# Mutations in a minibinder against isopentenyl-diphosphate Delta-isomerase

The target was isopentenyl-diphosphate Delta-isomerase from Bacteroidales.

Target sequence: MNKDNNEELFPLVDEEGNIIGAATRGECHDGSKKLHPVIHLHVFNSKGELYLQKRPEWKDIQPGKWDTSVGGHVDLGESVEIALKREAQEELGISDFKPEILTHYIFESERERELVFAHKTIYDGVINPSEELDGGRFWSIDEIKEHLGKGVFTPNFESELQRIKLF

Starting binder sequence: MELLKRLNKVARYAFEFFLKSVKEGRNPEYYARVLIRYLKNVQTDFTKEELEEIEDYLEELINQ

This is the structural model for those sequences.
Amino acid sequence: MNKDNNEELFPLVDEEGNIIGAATRGECHDGSKKLHPVIHLHVFNSKGELYLQKRPEWKDIQPGKWDTSVGGHVDLGESVEIALKREAQEELGISDFKPEILTHYIFESERERELVFAHKTIYDGVINPSEELDGGRFWSIDEIKEHLGKGVFTPNFESELQRIKLF
Amino acid sequence: MELLKRLNKVARYAFEFFLKSVKEGRNPEYYARVLIRYLKNVQTDFTKEELEEIEDYLEELINQ
Repeated sequence: MNKDNNEELFPLVDEEGNIIGAATRGECHDGSKKLHPVIHLHVFNSKGELYLQKRPEWKDIQPGKWDTSVGGHVDLGESVEIALKREAQEELGISDFKPEILTHYIFESERERELVFAHKTIYDGVINPSEELDGGRFWSIDEIKEHLGKGVFTPNFESELQRIKLF
Repeated sequence: MELLKRLNKVARYAFEFFLKSVKEGRNPEYYARVLIRYLKNVQTDFTKEELEEIEDYLEELINQ
């Protein structure tokens, strides 16, 4: 499990999120477009600023870009709520927050189809980004708007902002 | 083990991956956790005692 394990097991879901099967990570990301669940969490502070994580420069995909506060796959047998808490702890070191469910939608790319469960929270505690990230920080909403469409943020983050009207 | 005959299709897929992981020596503990989690949360027709029997059996296979 220490490296990208293409044999990790993901649940397969219908568009309502009901489990209908299972597949490996490799099968979900090989262009077969098997629908599998992911979570996103948008972490705001009480000032209304949004925390973004920074992807390291060594990443093959979207190096050095600012991305959604927390994002990751739901594991087989794991609820969306459990996956959200696990990923938030792993990526930002946070666990005592109250998530608000925003919506779910299907995201599709050339490689995969995801059933995205989007959430937000207001969190004023300590954030300890994972060593696998190039840190992160809070951005004001005005600052984010000034940088849209300029290659500063991942396309996935920008697409979700528009889709769910996060602000 | 007779309890394993009651696994649904998804749980059996996970169990087959567990067996493969034991044979190849590649983190069988992960696949055991995946199977048990699935039986606790999704295929919920095993008693606590039955889940413990399954868990013990998986651990036995890992330690062979």

All structures and outcomes described here were computed, and none was measured experimentally.

## N41D

Relative to the starting design, N41D was predicted to disfavor complex formation. Binder Asn41, in helix 3, had formed a hydrogen bond to the backbone of target Gly77, whereas Asp41 only grazed target Gly77 and Ile82. An aspartate carboxylate cannot donate a hydrogen bond as an amide does, and its charge may also have suited this acidic stretch of the target poorly. The starting sequence remained the working design.

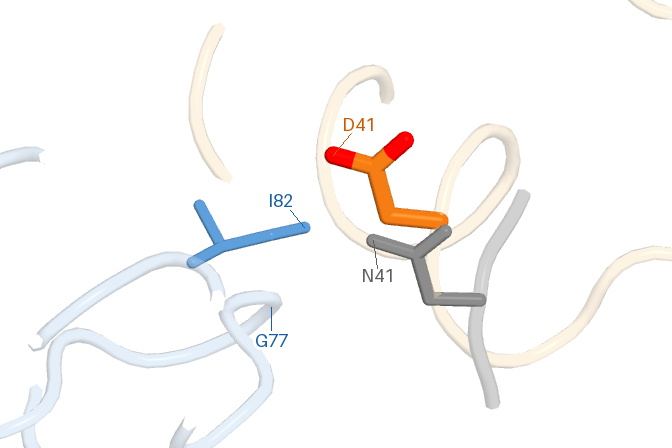
N41D beside target Gly77 and Ile82, with the old side chain in gray, the new one in orange and target residues in blue. These views use one predicted model apiece and draw its polar contacts as dashes; some don't hold up in repeat predictions, and the text doesn't count them.

## F17K

Swapped into the working design, F17K boosted predicted binding. Binder Phe17, in helix 2, had rested against target Glu7, Leu9 and Thr24. Lys17 kept only the Leu9 contact, and binder Val34 now reached that leucine as well. A positive charge near target Glu7 and Glu27 may have helped, although no salt bridge appeared in this model. The mutation was carried forward.

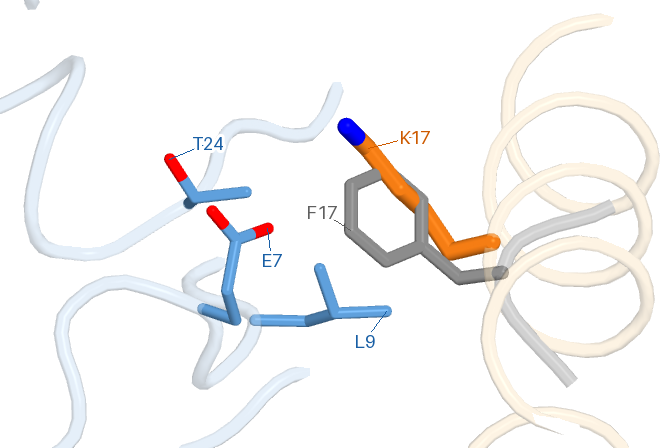
F17K with target Glu7, Leu9 and Thr24.

## V10G+K17F

V10G+K17F greatly weakened computed binding. Binder Val10, in helix 2, had covered target Gly21 and Leu76, while Gly10 made only marginal contact with target Ile19. The restored Phe17 lay against target Leu9 and Ala22.

Nearby, binder Lys9 and Tyr13 both gained contact with target Ile20, but Tyr13 lost target Ala23 and its hydrogen bond to Glu27, and binder Val34 lost target Leu9. Removing the valine side chain may have shifted helix 2, though this mutant alone could not separate the two mutations. The working design kept Val10 and Lys17.

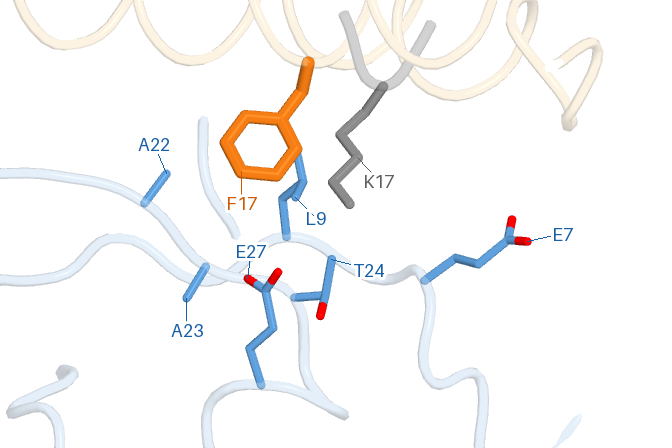
K17F among target Glu7, Leu9, Ala22, Ala23, Thr24 and Glu27.

## V10G

When V10G was applied alone, binding was predicted to weaken sharply. The mutant could not be placed reliably on the target, so its contacts could not be assessed. Glycine removes the nonpolar side chain that had met target Gly21 and Leu76, and it also tends to destabilize helices. Either effect could have contributed, and the loss evidently did not require K17F. The mutation was not kept.

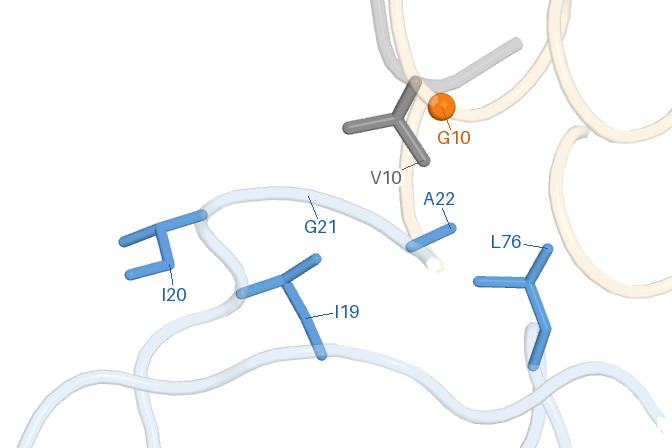
V10G near target Ile19, Ile20, Gly21, Ala22 and Leu76.

## Y13I+N41R

Compared with the working design, Y13I+N41R strongly disfavored complex formation in the model. Binder Tyr13, in helix 2, had spanned target Ala22 and Ala23 and hydrogen-bonded to Glu27. The smaller Ile13, with no hydroxyl, retained only Ala22. In helix 3, Arg41 gave up the asparagine's hydrogen bond to the target Gly77 backbone and merely brushed Gly77, Glu78 and Ile82.

Binder Val10 traded target Leu76 for Ile19, and binder Tyr31 and Val34 both lost target Leu9. A new salt bridge from binder Lys17 to target Glu27 did not make up the difference. Each mutation removed a hydrogen bond, so the loss could not be assigned to either alone, and both were discarded.

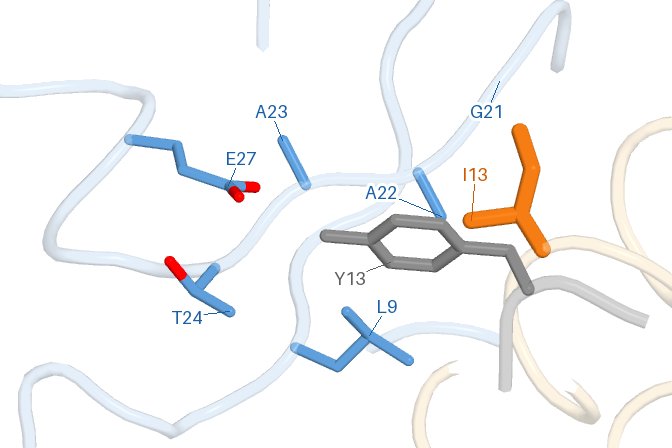
Y13I with target Leu9, Gly21, Ala22, Ala23, Thr24 and Glu27.

## Y30I

Introduced into the working design, Y30I severely impaired predicted binding. Binder Tyr30, in helix 3, had lain against target Glu8 and hydrogen-bonded to the Leu9 backbone. No dependable binding arrangement emerged for the mutant. Isoleucine has neither the reach of the ring nor a polar tip, which suggested that the tyrosine helped anchor this end of the interface. Tyr30 was retained.

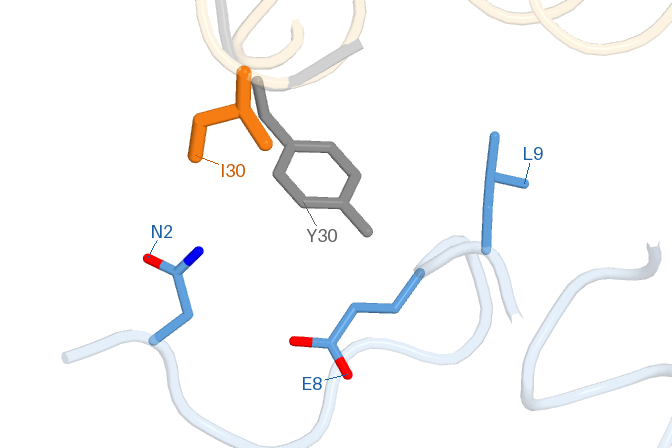
Y30I superimposed on the earlier design's pose, with target Asn2, Glu8 and Leu9.

## K20R

K20R weakened modelled binding. Neither lysine nor arginine at this helix 2 position of the binder made a persistent contact with the target, and both carry a positive charge. The contacts therefore did not explain the result. Lys20 stayed in the working design.

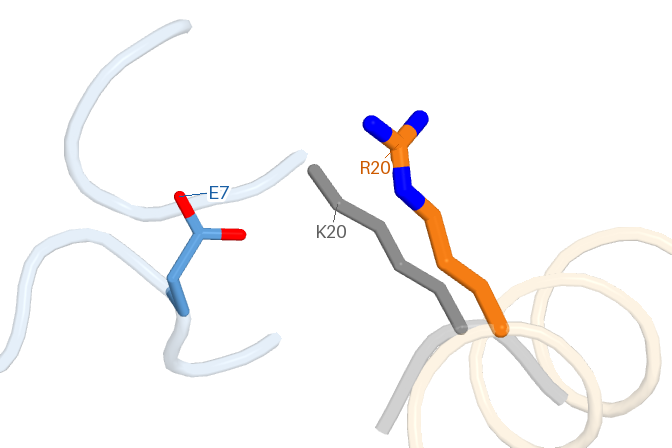
K20R and target Glu7.

## V10G+V42L

With V10G+V42L applied, binding was predicted to strengthen. Binder Val42, in helix 3, had contacted target Ile19, whereas Leu42 settled against the target loop at Gly77, Glu78 and Ser79. Gly10 gave up the valine's contacts with target Gly21 and Leu76 and scarcely reached Ile19. Binder Tyr13 moved from target Ala22, Ala23 and Glu27 to Ile19 and Ile20, forming a hydrogen bond to the Ile20 backbone.

Because V10G alone had been strongly unfavorable in the same background, V42L accounted for the reversal. The longer leucine plausibly supported a shifted pose in which Tyr13 used space vacated by Val10. V42L was not tested alone, so whether it needed the glycine remained unknown. Both mutations joined Lys17 in the working design.

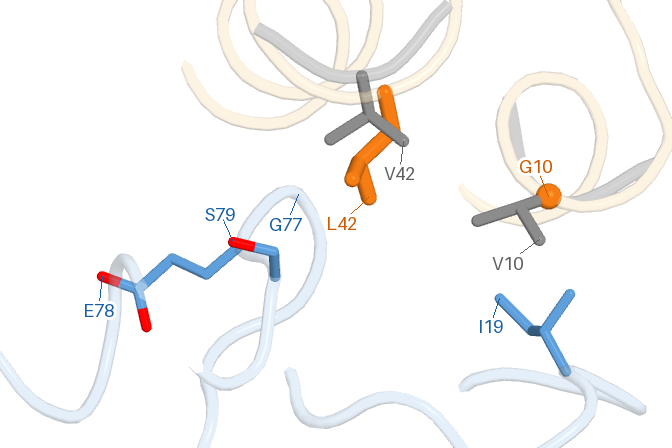
V10G+V42L with target Ile19, Gly77, Glu78 and Ser79, the old binder superimposed on the new pose.

## R26L

Relative to the new working design, R26L was predicted to disfavor complex formation. Binder Arg26, in the loop between helices 2 and 3, had formed a salt bridge with target Glu7. Leu26 made no lasting target contact. A nonpolar side chain was probably a poor match for this acidic part of the target, and Arg26 was kept.

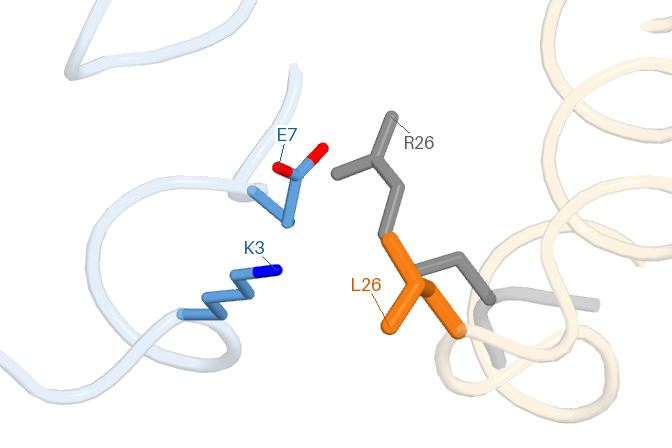
R26L near target Lys3 and Glu7.

## K17F

Placed in the working design, K17F boosted computed binding. In the shifted pose, binder Lys17 had contacted target Leu9 and Ala22 and formed a salt bridge with Glu27. Phe17 kept the two nonpolar contacts without the salt bridge. Binder Tyr13 regained target Ala22, while binder Val34 lost target Leu9.

The ring may have covered the nonpolar patch well enough to outweigh the lost charge pair. Since lysine had been preferred in the starting background, the choice at position 17 appeared to depend on how positions 10 and 42 seated the binder. Phe17 was carried forward.

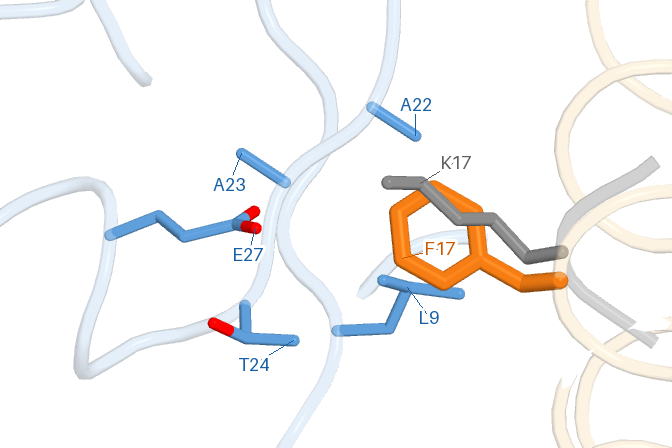
K17F beside target Leu9, Ala22, Ala23, Thr24 and Glu27.

## Y31R

Y31R weakened predicted binding. Binder Tyr31, in helix 3, had hydrogen-bonded to both the backbone and side chain of target Glu7 and leaned on Leu9. Arg31 preserved the backbone bond and the Leu9 contact and formed a salt bridge with Glu7, while binder Tyr13 lost target Ala22. These similar contacts explained little, although a flexible arginine may have fitted against the leucine less well than a rigid ring. Tyr31 was retained.

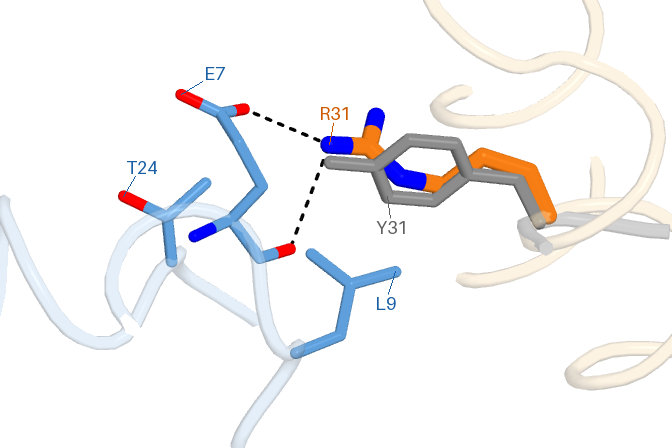
Y31R with target Glu7, Leu9 and Thr24.

## Y38Q

When Y38Q was applied, binding was expected to weaken markedly. Binder Tyr38, in helix 3, had covered target Leu76 and Gly77. Gln38 still touched Gly77 and added a hydrogen bond to its backbone, but it no longer reached Leu76. Binder Tyr31 also lost its bond to the target Glu7 side chain. Burial of the leucine under an aromatic ring seemed to matter more than the added polar contact, and the mutation was dropped.

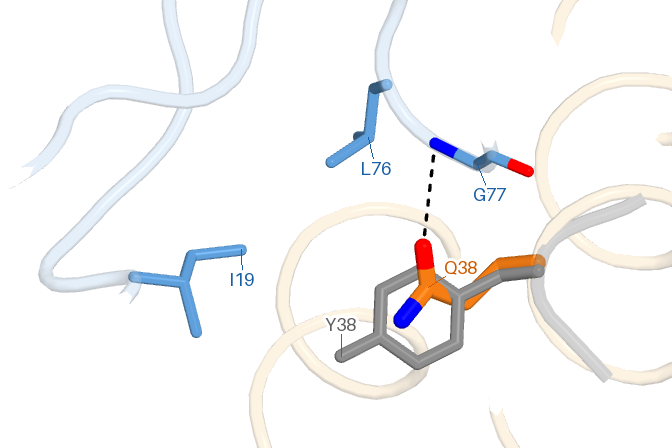
Y38Q beside target Ile19, Leu76 and Gly77.

## N27I

Against the working design, N27I disfavored complex formation in the prediction. Binder Asn27, in the loop before helix 3, had no consistent target contact, whereas Ile27 touched target Glu7. The added contact did not account for the outcome. Asparagine often caps the start of a helix, a role isoleucine cannot fill, so the cost may have arisen within the binder. Asn27 was kept.

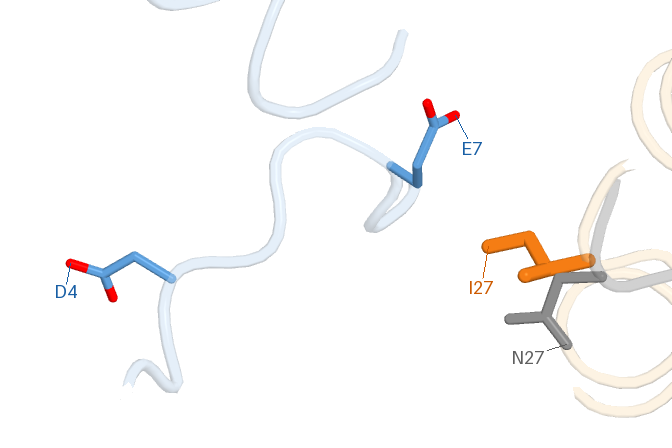
N27I near target Asp4 and Glu7.

## L42H

Swapped into the working design, L42H greatly impaired modelled binding. Binder Leu42 had rested on target Gly77, Glu78 and Ser79, and the mutant had no well-defined position on the target. The flat, more polar imidazole presumably could not reproduce the fit of leucine against this loop, in keeping with the earlier effect of V42L. Leu42 remained in place.

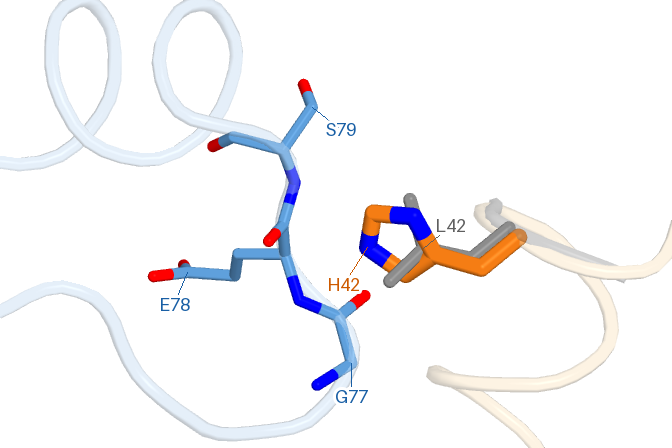
L42H superimposed on the earlier design's pose, with target Gly77, Glu78 and Ser79.

## Y13F+F17Y

Y13F+F17Y had essentially no effect on predicted binding. Binder Phe13 kept the tyrosine's contacts along target Ile19, Ile20, Gly21 and Ala22 but lost the hydrogen bond to the Ile20 backbone. Binder Tyr17 stayed on target Leu9 and Ala22 and added hydrogen bonds to the Ala22 backbone and to Glu27. Either the lost and gained bonds offset each other, or the rings mattered more than their hydroxyls. The pair was not adopted.

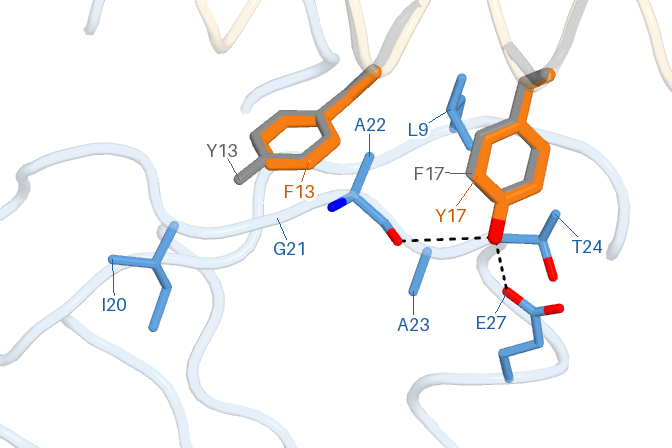
Y13F+F17Y with target Leu9, Ile20 through Thr24, and Glu27.

## K23E

With K23E applied, binding was expected to persist almost unchanged. Neither side chain at this helix 2 position of the binder held a stable contact with the target, which probably explained why a charge reversal was tolerated. The working design kept Lys23.

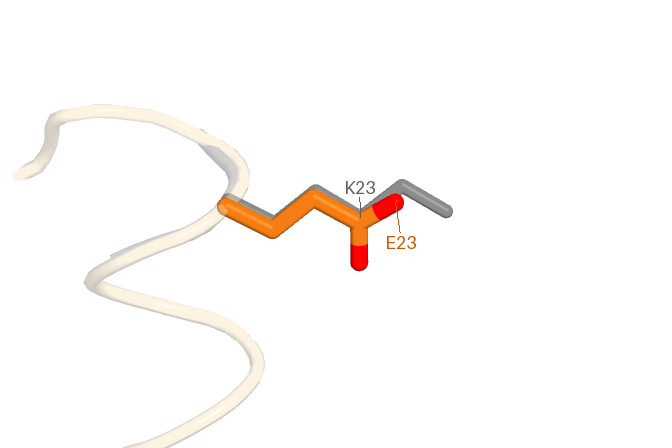
K23E, with no target residue close enough to be drawn.

## R26K

Relative to the working design, R26K left predicted complex formation largely unaffected. Binder Lys26 did not maintain the arginine's salt bridge with target Glu7, and binder Tyr31 lost its hydrogen bond to that side chain. Leucine had also removed the bridge but had fared worse, albeit in a design carrying Lys17. A positive or simply polar residue in this loop may thus have mattered more than the bridge itself. Arg26 was retained.

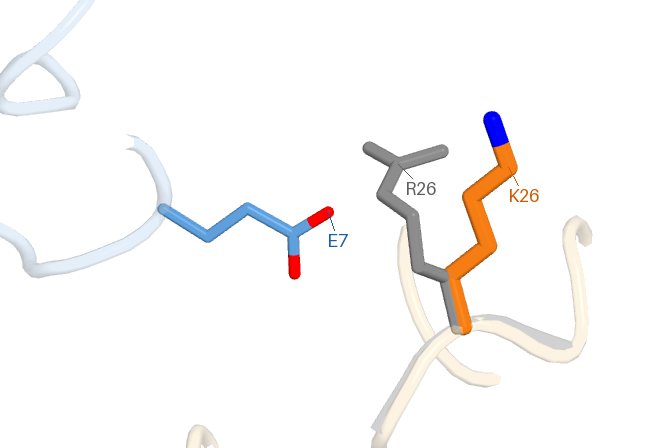
R26K and target Glu7.

## The final design and the target's preferences

The best design differed from the start by V10G+V42L, with position 17 having returned to phenylalanine. It was predicted to bind far better than the starting design, and its interface was modelled with confidence.

Final binder sequence: MELLKRLNKGARYAFEFFLKSVKEGRNPEYYARVLIRYLKNLQTDFTKEELEEIEDYLEELINQ

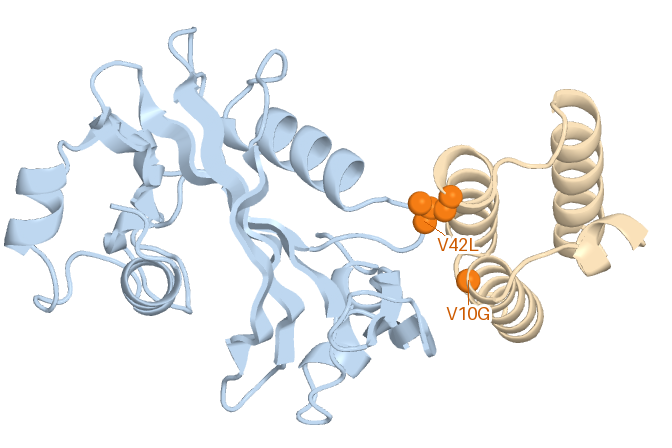
The whole final complex, with the target in pale blue, the binder in pale orange and the side chains that differ from the start (V10G+V42L) as orange spheres.

Along the target loop from Leu76 to Ser79, the predictions favored nonpolar coverage from binder helix 3, with an aromatic ring at position 38 and leucine at 42, together with a neutral amide at 41 bonded to the target Gly77 backbone. Binder Val34 and Arg37 also contacted this loop but were not varied. Against target Glu7 to Leu9, the models favored tyrosines at binder positions 30 and 31, each combining ring contact with a hydrogen bond to the target backbone. They also preferred a basic residue at binder position 26 and asparagine at 27.

On binder helix 2, the predictions favored aromatic rings at position 13, over target Ile19 to Ala22, and at position 17, over target Leu9 and Ala22. Two preferences depended on context: Gly10 was favorable only alongside Leu42, and Phe17 outranked lysine once that pair was present.

The predictions argued most strongly against replacing the binder's interface tyrosines with smaller, nonaromatic residues, placing histidine at 42, or introducing Gly10 while keeping Val42. They also disfavored aspartate at 41, arginine at 20 or 31, and the nonpolar loop residues tried at 26 and 27. An added hydrogen bond or salt bridge did not compensate for losing the ring of binder Tyr38 or Tyr31.